A minibinder against an Acetobacteraceae lysozyme

A tryptophan at the head of a glycine-rich loop was the landmark of this site on a lysozyme from Acetobacteraceae. The rest of the surface combined further loops, stretches of helix and many arginines. Every structure and binding outcome described here was computed, and none came from an assay.

Target sequence: MRGRSFIERHEEQRGVSNHLHWPGGASGVTLGPGYDMRDRSQAEIEQKLRDVGINSNLASRVAAGGGLRGDAARRFTEDNRNLITLTGDQQRRLLEVNLPSYEAIVRRGIHVYLTQDEFNALVSFVYNPGGGWQGVRAAINSSDKREAVRIIEEQVRSRGKVMPGLIRRRHDEAMLLLEGRY

Starting binder, 93 residues: MKKLTEEEKKEFFALMEEAYEKLKEIAKKEFDGKISDEELDKLVDEVFSEYAEKLASIGVDDLEDEKDNIIGLPHSALQLLEEQFISIYEELQ

Predicted complex (target, then binder):
Amino acid sequence: MRGRSFIERHEEQRGVSNHLHWPGGASGVTLGPGYDMRDRSQAEIEQKLRDVGINSNLASRVAAGGGLRGDAARRFTEDNRNLITLTGDQQRRLLEVNLPSYEAIVRRGIHVYLTQDEFNALVSFVYNPGGGWQGVRAAINSSDKREAVRIIEEQVRSRGKVMPGLIRRRHDEAMLLLEGRY
Amino acid sequence: MKKLTEEEKKEFFALMEEAYEKLKEIAKKEFDGKISDEELDKLVDEVFSEYAEKLASIGVDDLEDEKDNIIGLPHSALQLLEEQFISIYEELQ
């Protein structure tokens, strides 16, 4: 689908983390922007990693981070910074496995009709949100796409800093939402 | 700007865990069809307001650069809570 290719393009352009990371707060150990392991069993994590082509030994070692949260997850991530380096193919497979969950978020949260392009834009946004999904959801449900775009285009910071890559991504998401422009 | 004391770091993690658990309970109710969109919005706004204010009072929004990254990197207290709420829904799928 064009929606997956749209997300892949932006993840490749950002140099998506090929390593474990910790988003902050109460988060668990995370692989890529979307696979938080906080409330997952080690068995679930191992199976998902094998499904994307990671060998059993490495999958088991990564899954040892499962269930960790907050400071414990931060420490595991720091201690294991170089444990895994995802290949481009593994990243694409991980996106395929994770994407249905984000599509479900959009389907559950949006109660008006969406074109395929509008749906794809919103899925891209929730896949790497900067915040603001509740506002975007409320705006779309009130048929106020202009307000939704305003909120999306504001989400340009990472770790307190404006990021040029996010400015581009949010603009592209806004154009996909408004004009169907991939 | 600010670095958190050891006591403030403990408070940070406790507040984030409290907020996360409240958001998780709200998400479960919505996922199970037990609350309306209006009820969801109200409950979430209450959690965001309460915990964003508490986090701001210990200086989370004014933290120094990435080298003081022991507590994560909030964009703002509200944005941090919103990101965690999205993660909860992903896990419930």

The binder laid its first helix against target Trp22, Gly25, Arg38 and Arg69, and its second near His111 and Arg137. Its third helix ran along target residues 129 to 134 and on toward Tyr102. Each candidate was made from the current lead and compared with it.

The first candidate changed glutamate 17 to glutamine in the binder's first helix, and predicted affinity fell sharply. Glu17 had formed salt bridges with target Arg38 and Arg69, and without it the model could not place the binder reliably. Glutamine has nearly the same shape, so the missing charge was the likely cause.

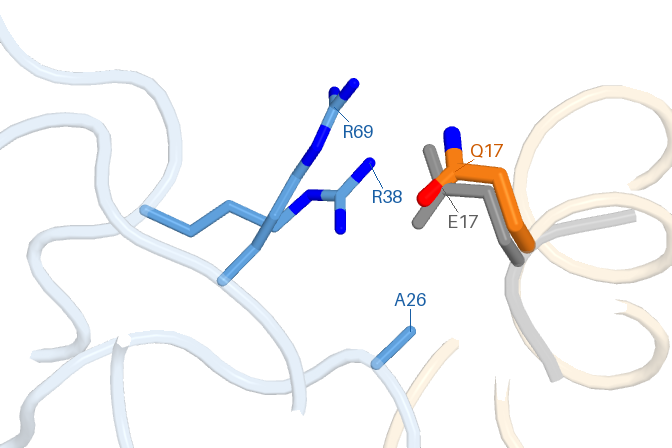
Glutamate 17 (gray) to glutamine (orange), overlaid on the earlier pose, with target Ala26, Arg38 and Arg69 in blue. Only one of the repeated predictions is pictured each time, with dashes for its possible hydrogen bonds; a bond that most other predictions lack is treated as absent in the text.

Swapping glutamate 82 to glutamine, in the third helix, gave a far poorer predicted binder. Glu82 had rested against target Gly131 and Trp133 and hydrogen-bonded to the backbone of Trp133 and Gln134. No dependable complex emerged, perhaps because backbone NH groups hold a carboxylate more firmly than a neutral amide.

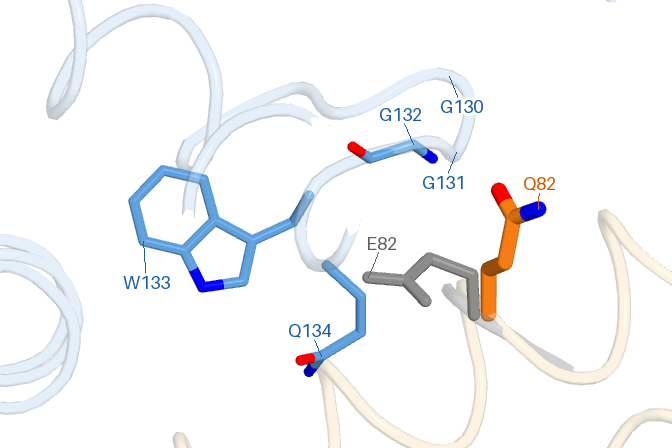
Glutamate 82 to glutamine, overlaid on the earlier pose beside target Gly131, Trp133 and Gln134.

Changing isoleucine 70 to valine, in the binder's long loop, left predicted affinity about the same. Valine still touched target Arg74, although a backbone hydrogen bond to it disappeared, and binder Asp65 met target Lys161. The extra methyl group seemed dispensable, and the starting design remained the current lead.

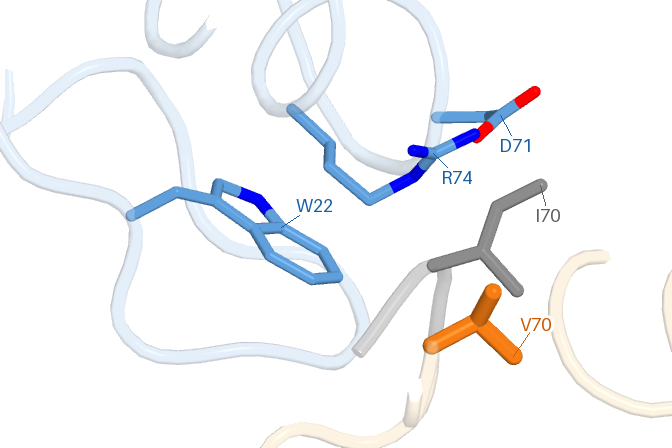
Isoleucine 70 to valine, with target Trp22, Asp71 and Arg74.

The swap of serine 87 to glutamine, in the third helix, was predicted to improve binding. Serine had hydrogen-bonded to target Asp36, whereas the longer glutamine reached Tyr102. Elsewhere, binder Asp37 gained a salt bridge with target Arg137, so the benefit may have been spread across the interface. This candidate became the current lead.

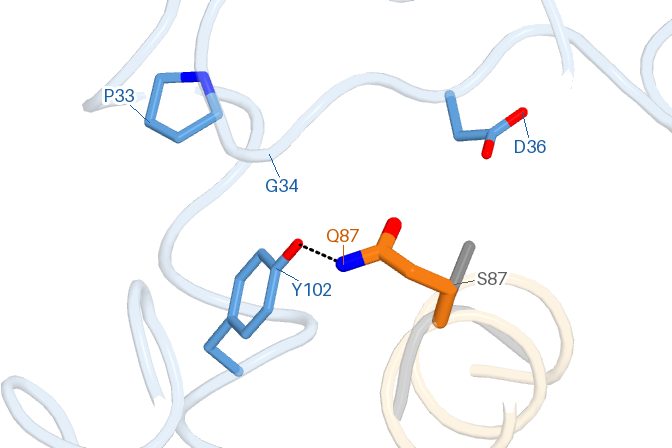
Serine 87 to glutamine, with target Asp36 and Tyr102.

Back in the loop, isoleucine 70 to glutamate made the design much less likely to bind, by the model. In the current lead Ile70 only grazed target Trp22 and Gly25, yet the candidate had no trustworthy placement. Such light contacts explained little, though a charge may be costly where the nonpolar valine had been tolerated.

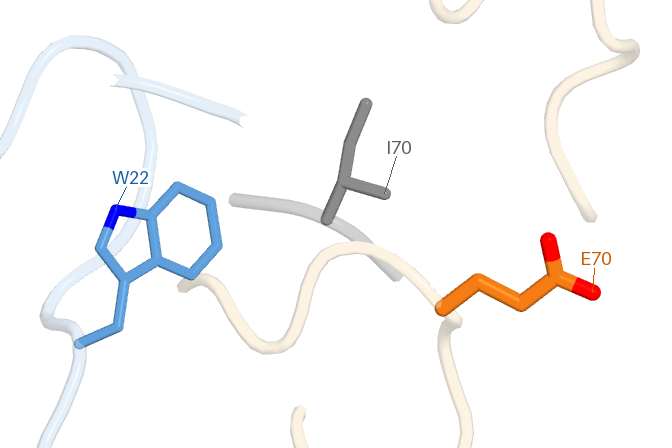
Isoleucine 70 to glutamate, overlaid on the earlier pose near target Trp22.

The next candidate paired methionine 16 to serine with glutamate 30 to tyrosine, both in the first helix, and was inferior by the score. Ser16 kept methionine's contact with target Gly25 and added Ala26, while Tyr30 lay against target Arg108 without glutamate's salt bridge. The binder shifted, gaining some packing but losing the bridge from its Asp37 to target Arg137. Weaker charge pairing was a plausible cause, but neither swap could be blamed alone.

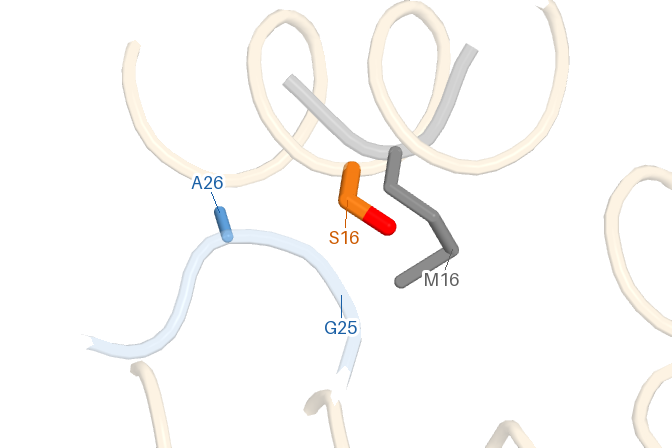
Methionine 16 to serine, with target Gly25 and Ala26.

Turning glutamate 90 to arginine, late in the third helix, made no real difference to predicted binding. Glutamate's salt bridge with target Arg40 was lost, but arginine hydrogen-bonded to target Tyr102 and the Gly34 backbone, and binder Glu91 took over Arg40. The exchanges apparently cancelled, and the swap was not kept.

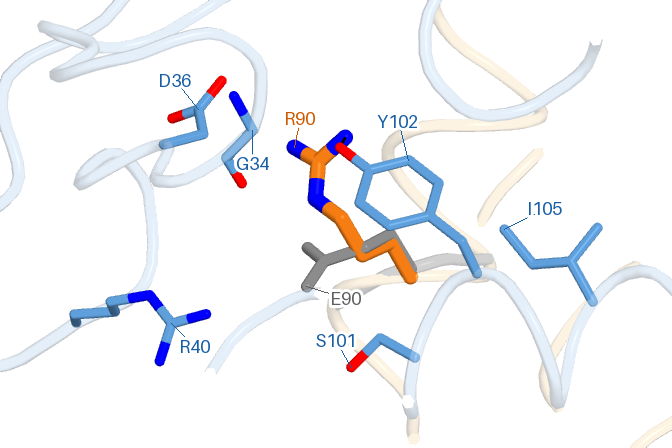
Glutamate 90 to arginine, with target Gly34, Arg40 and Tyr102.

In the same helix, glutamate 83 to phenylalanine raised predicted affinity. Glutamate had merely brushed target residues 129 to 131, whereas the ring settled against target Pro23 and Pro129. Aromatic faces pack well on proline, which probably explained the gain, although binder Gly72 also picked up a backbone hydrogen bond with target Arg159. Phe83 joined Gln87 in the current lead.

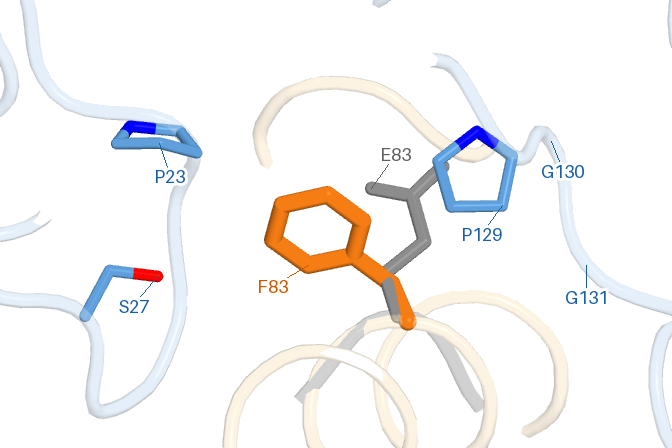
Glutamate 83 to phenylalanine, with target Pro23 and Pro129.

Combining aspartate 37 to asparagine, in the second helix, with glutamate 82 to isoleucine was predicted to impair binding severely. Asn37 held target Arg137 by a hydrogen bond in place of a salt bridge and let go of His111. Ile82 hardly reached target Gly131 and could not reproduce glutamate's hydrogen bond to the Gly132 backbone. The binder moved, and its loop lost backbone bonds to target Arg159. The effects were not separable, though the earlier glutamine result made position 82 a suspect.

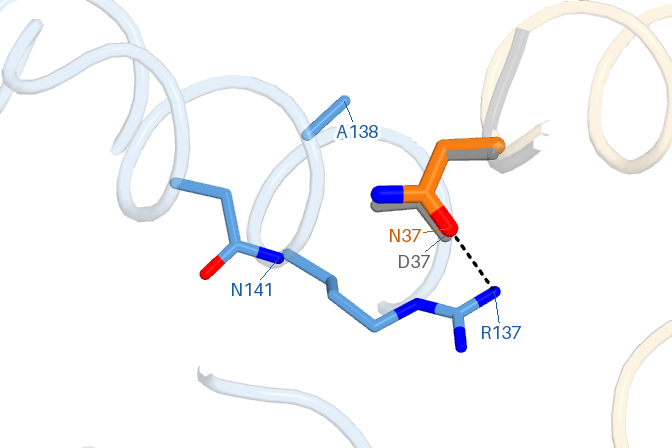
Aspartate 37 to asparagine, with the old binder overlaid on the new pose near target Arg137 and Asn141.

With isoleucine 86 to tryptophan, in the third helix, the design became a poorer predicted binder. Isoleucine had sat against target Pro129 and Trp133, while tryptophan kept Pro129 and traded Trp133 for Val126. Nearby, binder Gln79 lost its bond to target Gln155 and binder Phe85 came off target Gln134, suggesting that the bulky ring disturbed the seating of the helix.

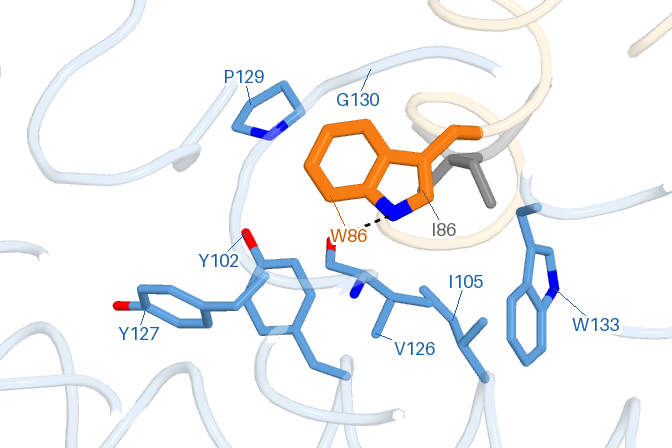
Isoleucine 86 to tryptophan, with target Val126, Pro129 and Trp133.

In the first helix, phenylalanine 13 to histidine caused a steep fall in predicted affinity. Phe13 had nestled against target Trp22, Gly70 and Asp71, and with histidine the model found no convincing arrangement. The smaller, more polar ring was presumably a poor partner for the tryptophan.

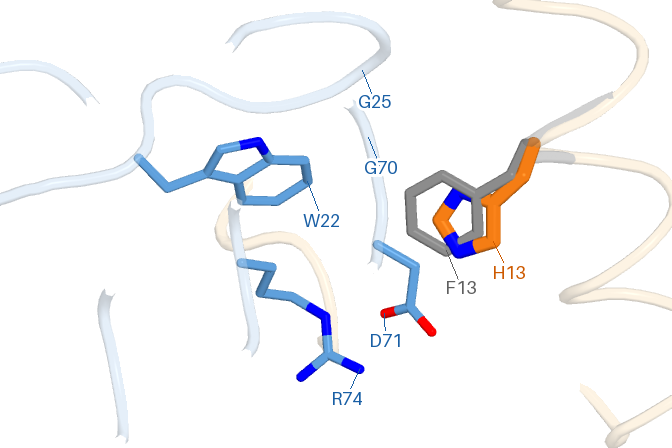
Phenylalanine 13 to histidine, overlaid on the earlier pose with target Trp22, Gly70 and Asp71.

A candidate carrying phenylalanine 13 to tyrosine was also far inferior by the score. Its placement was too uncertain to read contacts from. Since tyrosine adds only a hydroxyl, the niche beside target Trp22 may have lacked either room or a partner for a polar group.

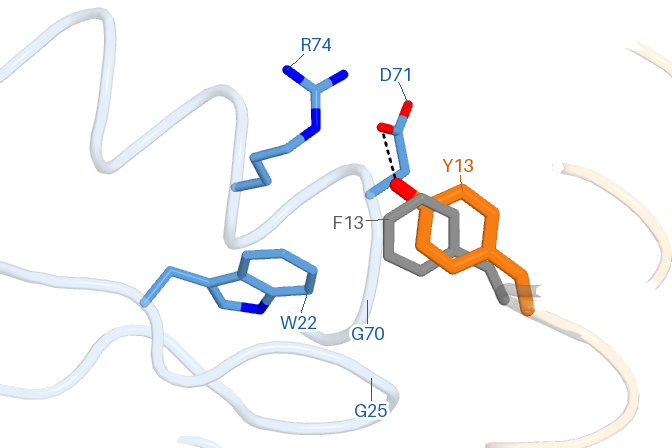
Phenylalanine 13 to tyrosine, with target Trp22, Gly70 and Asp71.

Swapping phenylalanine 13 to valine together with aspartate 37 to glutamate gave a much poorer predicted binder, again without a credible complex. Valine removed the ring that had met target Trp22, while glutamate lengthened the acid that had engaged target His111 and Arg137. The other results at position 13 pointed toward valine, but glutamate was never tried alone.

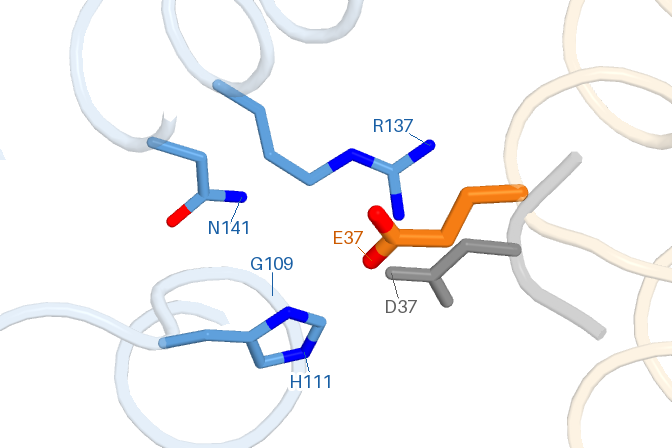
Aspartate 37 to glutamate, with target His111, Arg137 and Asn141.

The loop swap histidine 75 to tryptophan was roughly level with the current lead by the score. Histidine had leaned on target Arg157, and tryptophan lay on Arg159 and Gly160 instead. Binder Gly72 and Leu73 lost their backbone bonds to target Arg159, possibly offsetting the new packing. His75 was retained.

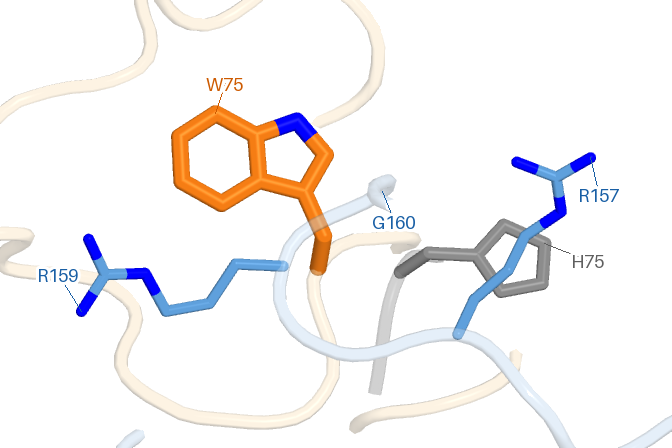
Histidine 75 to tryptophan, with target Arg157, Arg159 and Gly160.

In the same loop, glycine 72 to alanine with proline 74 to tyrosine left the design far less likely to bind, by the model. Ala72 lost glycine's backbone bond to target Arg159, and Tyr74 made no consistent contact where proline had skimmed the surface. The binder shifted, and its Leu73 also released Arg159. The previous candidate had shed both bonds without penalty, so a change in loop shape seemed likelier to be responsible, as glycine and proline both have unusual backbone preferences.

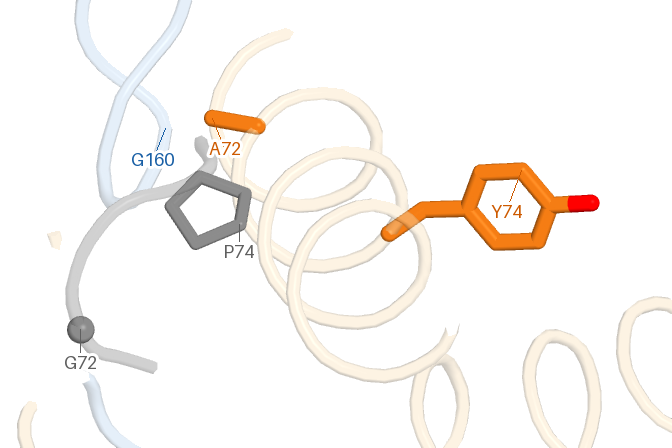
Glycine 72 to alanine and proline 74 to tyrosine, with the old binder overlaid on the new pose near target Gly160.

Changing tyrosine 89 to leucine and glutamate 90 to alanine, in the third helix, produced a better predicted binder. Leu89 kept tyrosine's contact with target Ile105 but not Arg108. Ala90 still touched target Tyr102, giving up Ser101 and the Arg40 salt bridge. The contacts alone did not explain the gain. Both residues favor helices and may have suited this nonpolar patch, and they were carried forward together.

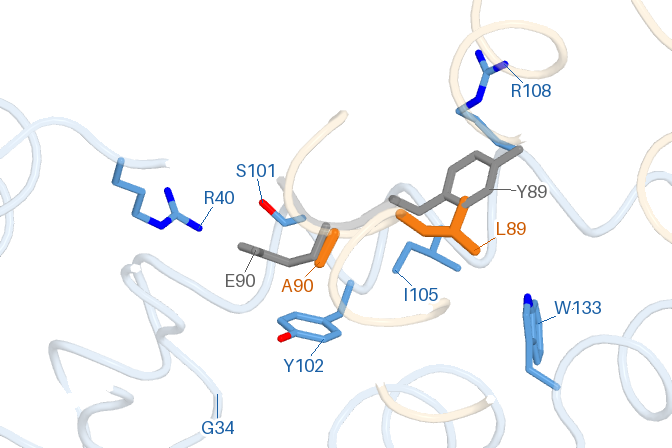
Tyrosine 89 to leucine and glutamate 90 to alanine, with target Arg40, Tyr102, Ile105 and Arg108.

That candidate, carrying Gln87, Phe83, Leu89 and Ala90, was the best of the series. It was far superior to the start by the score, and its interface was modelled with confidence.

Final binder: MKKLTEEEKKEFFALMEEAYEKLKEIAKKEFDGKISDEELDKLVDEVFSEYAEKLASIGVDDLEDEKDNIIGLPHSALQLLEFQFIQILAELQ

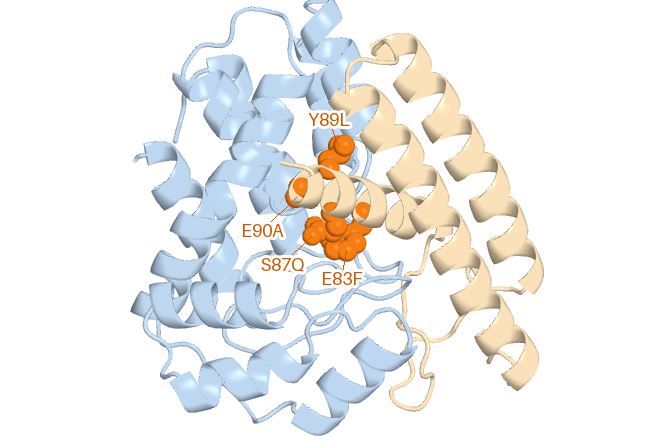
The final complex, with the target pale blue, the binder pale orange and side chains that differ from the start as orange spheres.

Overall, the predictions favored a binder with phenylalanine at 13 against target Trp22, glutamate at 17 between target Arg38 and Arg69, and glutamate at 82 on the target backbone around Gly132. Along the third helix they preferred an aromatic ring at 83 by target Pro23, isoleucine over tryptophan at 86, and the leucine and alanine pair at 89 and 90. Glutamine was preferred to serine at 87, although its bond to target Tyr102 did not persist in the final model.

Acids at binder positions 30 and 37, facing target Arg108 and Arg137, looked worth keeping, as did the binder's Gly72 and Pro74, though that evidence came only from paired swaps. The model tolerated valine at 70, tryptophan at 75 and arginine at 90. Its clearest warnings were against a polar ring at 13, a neutral amide at 17 or 82, and a negative charge at 70.